# Editing a minibinder against orotate phosphoribosyltransferase

The target was orotate phosphoribosyltransferase.

Target sequence: MPVNPEYRSRLLELIRREAVRLGEVKLSKGSTSPYYIDCRMVTTHPEGAFLLGEVILDMLEGMAVDAIGGPTLGADPIVGAVCYASYCRNRPLPGFIVRKAAKEHGLQKMIEGHLRPGANVVVVEDVLTTGGSVLEAIGEIVKAGGKVVQIIGIVDRLQGARERFEAAGHRFTPIFTKTDLGLQ

Starting binder: VPYPDRNSPAGRALRARMYREFDEAMARYRARARESDDPDGGSVELTPEDERILAAFFAYEDEFN

Folding the sequences together gives this model.
Amino acid sequence: MPVNPEYRSRLLELIRREAVRLGEVKLSKGSTSPYYIDCRMVTTHPEGAFLLGEVILDMLEGMAVDAIGGPTLGADPIVGAVCYASYCRNRPLPGFIVRKAAKEHGLQKMIEGHLRPGANVVVVEDVLTTGGSVLEAIGEIVKAGGKVVQIIGIVDRLQGARERFEAAGHRFTPIFTKTDLGLQ
Amino acid sequence: VPYPDRNSPAGRALRARMYREFDEAMARYRARARESDDPDGGSVELTPEDERILAAFFAYEDEFN
């Protein structure tokens, strides 16, 4: 089934209003950017969480998916929103989180939550640039026996992530690109 | 060329090398991300050599999952 077009349109509007900052934006280390995209302003927004849960579940319709997860922290609220929406649809989809932390005291748990060996998984992330953080998370997922069937990003900034995911053998579908947001 | 049996000594050595090379490539990526002006390091590119290492790792894991 196609994505609900009203929900997709409302999500685009919310991202443009809440997540996008135009003009010279100072980055944490002092350089500047002509814009900044903070999708957490949407993923932690009540309407944003609702729309993301519905839109992503529509995108997954007809796919054999056992779990949804992604790298902390960008993925965390997305996973929560989809988990909640999946229960409301009576087709539950459990979630997991991929840590970035090094091991302590011999513990080797990079995956938090619900991931079984052999599971078909969807990987989510809020903003895609080069894709390195997602590829790192996918490495931990496959080490744990997960099989990545789809990568979904909220916004693709068109900085090479698609090409890297495809070169690594992974299918990627962004909800929006920076072009959809009116950005260059 | 087929991969050796996963439970053989040669197969175990190959797996160890694939995992080590993946971890080393990601460590290099994270180091460059820490030097980047992007707070998430998301604009930092993998080098072509590290991209080949990741592609080989994922091809290896796909064979055995």

All structures and binding effects described here were predicted by computation, not measured.

Round 1. D37G was computed to be strongly unfavorable. Binder loop residue D37 had rested against target L27 and K29 and hydrogen-bonded to K29 and S31. Glycine has no side chain to do this, and the variant could not be placed confidently, suggesting that the starting design relied on this anchor.

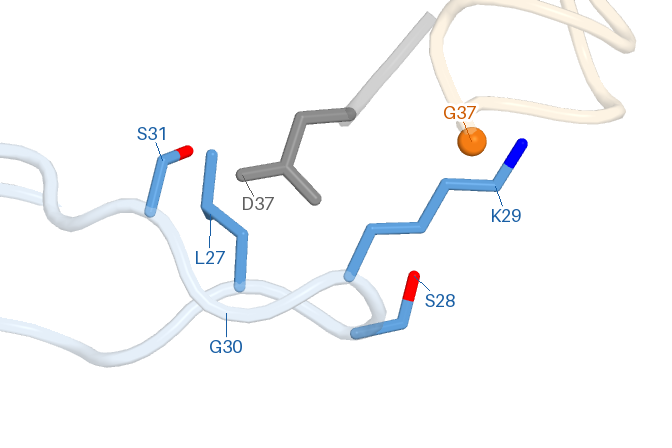
D37G beside target L27, K29 and S31, with the old side chain in gray, the new residue in orange and target residues in blue. These views use one predicted model apiece and draw its polar contacts as dashes; some don't hold up in repeat predictions, and the text doesn't count them.

Round 2. S36Y/S43L/E45T came out behind the starting design in the prediction. Binder S36 had made a backbone hydrogen bond to target K29, S43 had grazed target T129 and T130, and E45 had formed a salt bridge with target R164. Losing that charge or adding bulk may have hurt, but the variant's placement was too uncertain to tell.

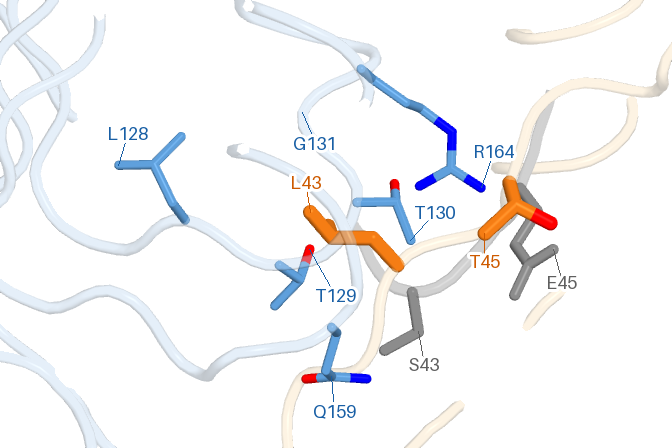
S43L and E45T near target T129, T130, Q159 and R164.

Round 3. R34Q/D40L/F57P/E61Q fell far behind in the prediction, and no reliable binding mode emerged. Binder F57 and E61 had lain against target K143 and V142, respectively. Proline may have disrupted the binder's second helix, though its effect was not isolated.

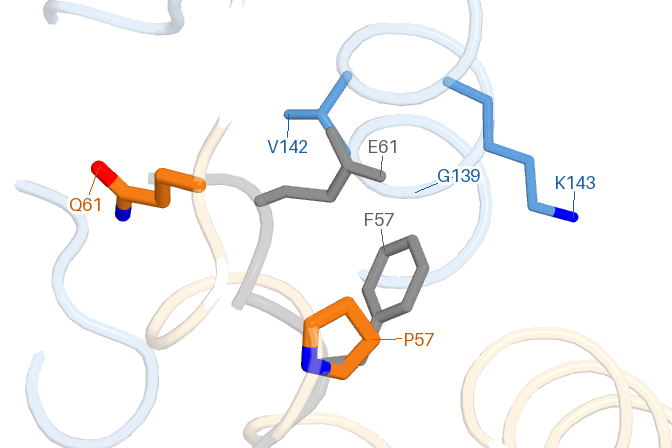
E61Q and F57P near target G139, V142 and K143.

Round 4. S43D was computed to be favorable and became the current lead. Where serine had only brushed the target, aspartate hydrogen-bonded to the backbone and side chain of target S133. That residue sits near the start of a helix, where exposed backbone NH groups suit a carboxylate, which probably explains the gain. Binder D40 also gained a salt bridge with target R157, while binder R34 and S36 lost their bonds to target K29.

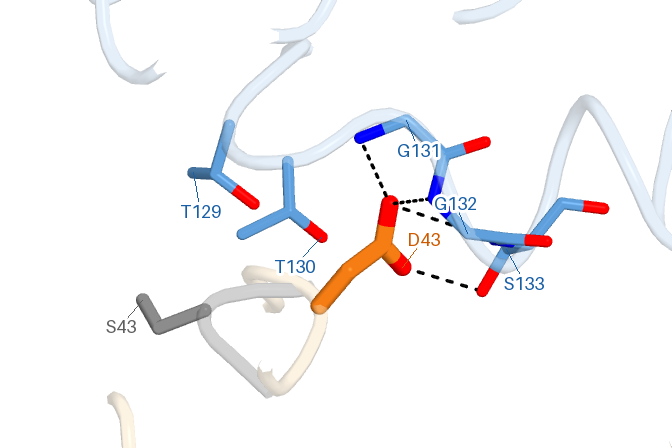
S43D beside target T129 through S133.

Round 5. M26F/S36A/D37G was computed to be about neutral and was not kept. In the binder's first helix, F26 added target L135 to methionine's contact with target E136. G37 gave up aspartate's hydrogen bonds to target S28, and the binder's salt bridge to target R157 disappeared. Gains and losses may have canceled, or D37 may have mattered less once D43 anchored the loop.

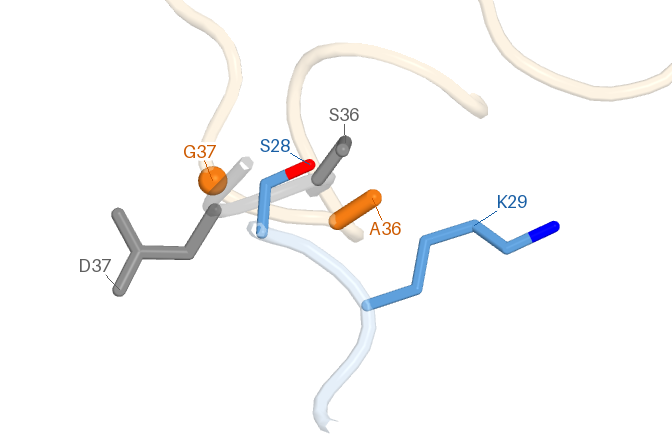
D37G and S36A near target S28 and K29.

Round 6. With Y19W/M26F/G42D, the binder came out ahead in the prediction, and all three edits were kept. Binder W19 preserved tyrosine's contact with target K143, F26 again reached target L135, and D42 lightly touched target K100 and S133. Larger aromatic surfaces may have covered the target helix better, but no edit could be credited alone.

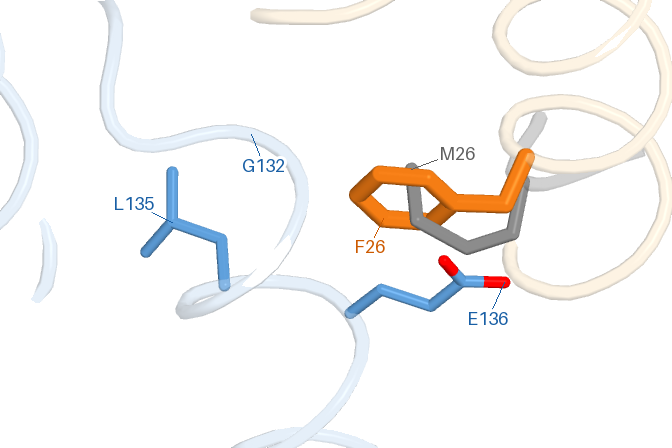
M26F beside target G132, L135 and E136.

Round 7. D23E/D37R/D40N/L46F was computed to be favorable and replaced the current lead. Binder E23 no longer sat near the like charge of target E140, but also lost the salt bridge to target K143. R37 traded aspartate's hydrogen bonds for contact with target S28. N40 exchanged the salt bridge to target R157 for packing there and against target Y36 and I37, with a hydrogen bond to the I37 backbone. F46 added target G132 to leucine's contact with target R164, and W19 spread onto target G139 and E140. Broader packing plausibly outweighed the lost salt bridges.

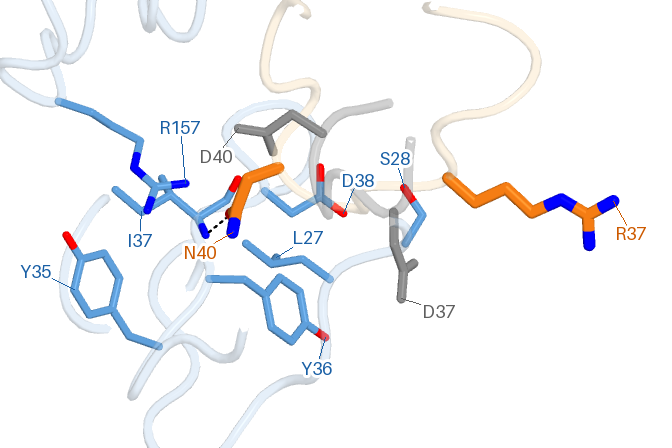
D40N and D37R near target S28, Y36, I37 and R157.

Round 8. E45P made essentially no difference in the prediction and was not kept. Binder E45 had by now lost its salt bridge, and neither it nor proline touched the target consistently, which may explain the tolerance.

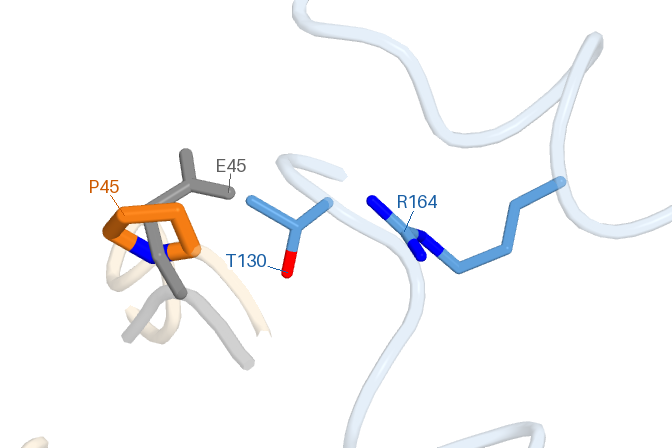
E45P near target T130 and R164.

Round 9. S36A/R37G/E45P came out ahead in the prediction and became the current lead. Binder positions 36 and 37 let go of target S28, and none of the new residues made a lasting contact. The binder shifted, however, and its D42 gained hydrogen bonds to target T130 and the G132 backbone. The benefit was probably indirect, with a reshaped loop seating D42 better. Glycine at 37, costly in the starting design, was acceptable in this setting.

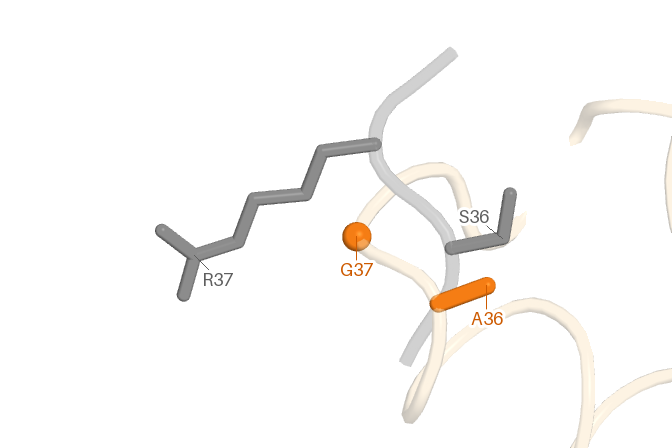
R37G and S36A on the binder, with no target residue close enough to be drawn.

Round 10. Y29R was computed to be highly unfavorable, and the binder's position became uncertain. Binder Y29 had only skimmed target T130 and G132, so its contacts did not explain the loss. The ring may have supported the binder's own fold.

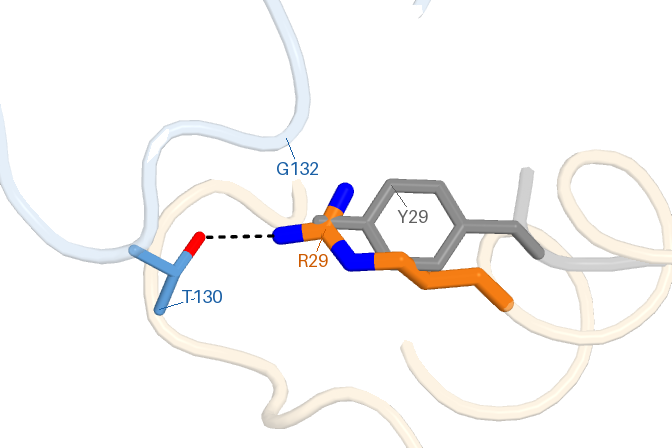
Y29R near target T130 and G132.

Round 11. The prediction put E23D/Y29R/V44I far behind the current lead. Binder D23 restored both the salt bridge with target K143 and the like-charge approach to target E140. R29 hydrogen-bonded to target T130 and I44 grazed it, while W19 lost target G139 and E140. Given the previous round, Y29R was the likeliest cause, despite its new bond.

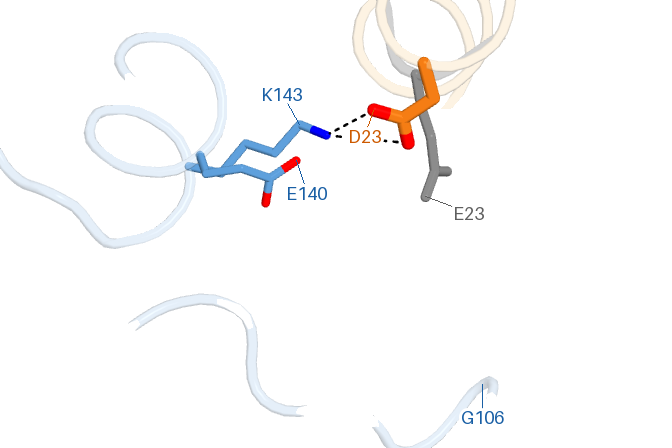
E23D near target E140 and K143.

Round 12. R15N was computed to be strongly unfavorable. Binder R15 had made only glancing contact with target K143, which asparagine lost. The binder also shifted, parting its W19 from target E140, D42 from the target G132 backbone, and F57 from target G139. Arginine may have helped position the binder indirectly.

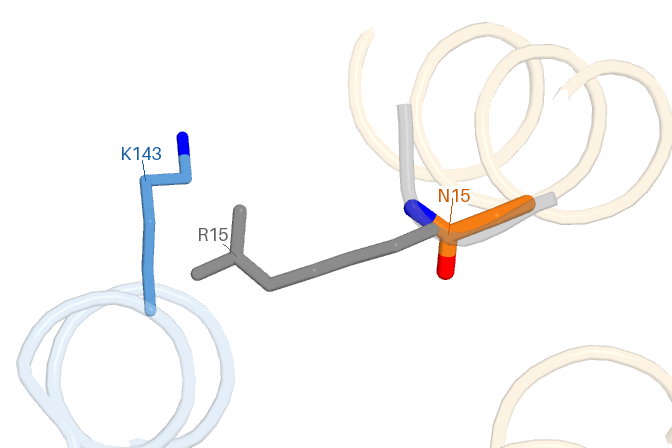
R15N near target K143.

Round 13. D42N/E51F/E61I came out far behind in the prediction, with the binder in a different orientation. Binder D42 had hydrogen-bonded to target T130, G132 and S133, whereas neutral N42 merely rested against target T129. F51 swapped the salt bridge with target R164 for packing there and on target L135, A167 and A168. I61 still touched target V142 but lost the hydrogen bond to target H170. Added hydrophobic contact apparently could not replace these carboxylates.

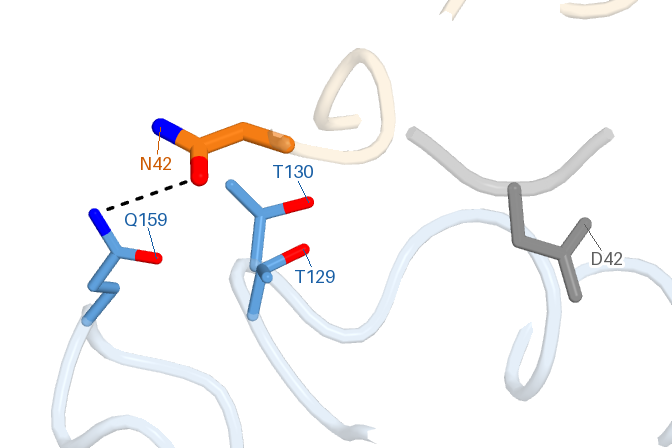
D42N near target T129, T130 and Q159.

Round 14. For F22I/R30E/D42T, the computed effect was highly unfavorable, with no dependable placement. Binder F22 had covered target G139, and R30 had hydrogen-bonded to target S133 and paired with target E136. Glutamate at 30 could repel E136, and threonine removed the carboxylate at 42. Any of these changes might have been responsible.

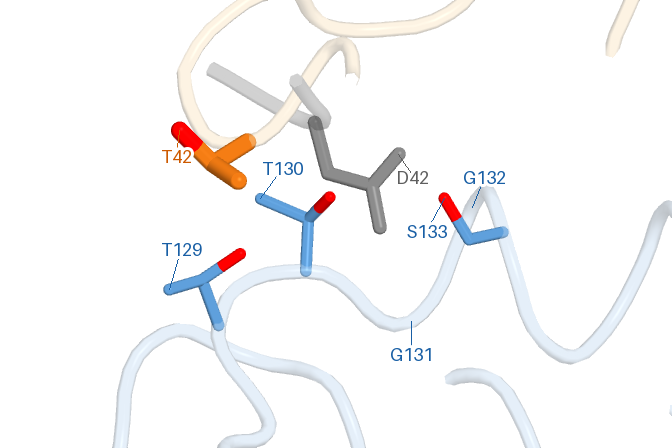
D42T beside target T129 through S133.

Round 15. E23L/R34E/E51V/F64M landed far behind in the prediction and could not be positioned reliably. Binder E23 and R34 had made no consistent target contact, but E51 had paired with target R164, and F64 had lain across target V142 and K143. Losing that charge or ring may have been costly, though neither was tested alone.

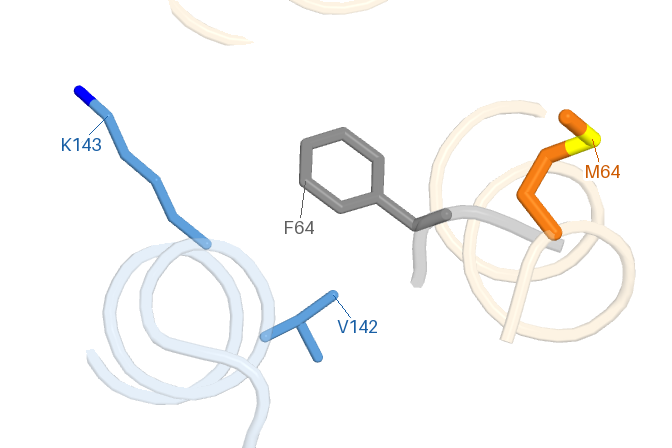
F64M near target V142 and K143.

The best design was that of round 9, which came out far ahead of the start in the prediction, with a confidently modelled interface. It carried Y19W/D23E/M26F/S36A/D37G/D40N/G42D/S43D/E45P/L46F.

Final binder: VPYPDRNSPAGRALRARMWREFEEAFARYRARAREAGDPNGDDVPFTPEDERILAAFFAYEDEFN

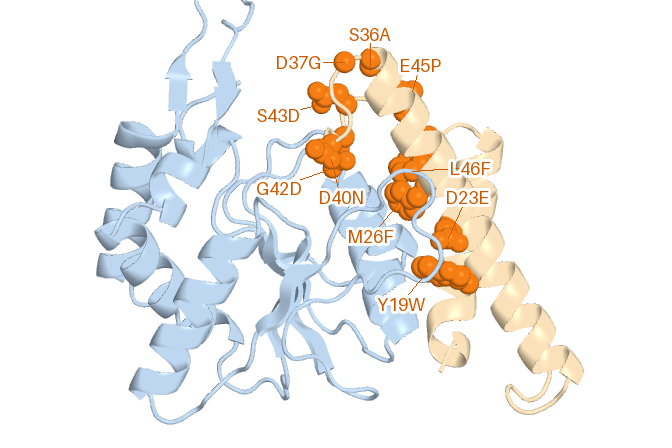
The final complex, with the target in pale blue, the binder in pale orange and side chains that differ from the start as orange spheres.

The predictions favor a binder that places a loop aspartate at the start of the target helix, around G132 and S133. Binder D43 first reached this site, and D42 held it in the final design. They also favor aromatic cover along that helix, from binder W19, F22, F26, F46, F57, F58 and F64, across target G132, L135, I138, G139, V142 and K143. Polar partners completed the modelled interface, with binder R30 facing target E136, E51 facing target R164, and E61 facing target H170. Most of these residues were never tested singly.

The predictions argue against Y29R and R15N, although the original residues made little target contact. Less certainly, because the edits came in groups, they discourage neutralizing binder D42 or E51, reversing the charge at 30, or putting proline at 57. Contacts with target L27 through S31 appeared dispensable only after the binder's loop had found its hold near S133.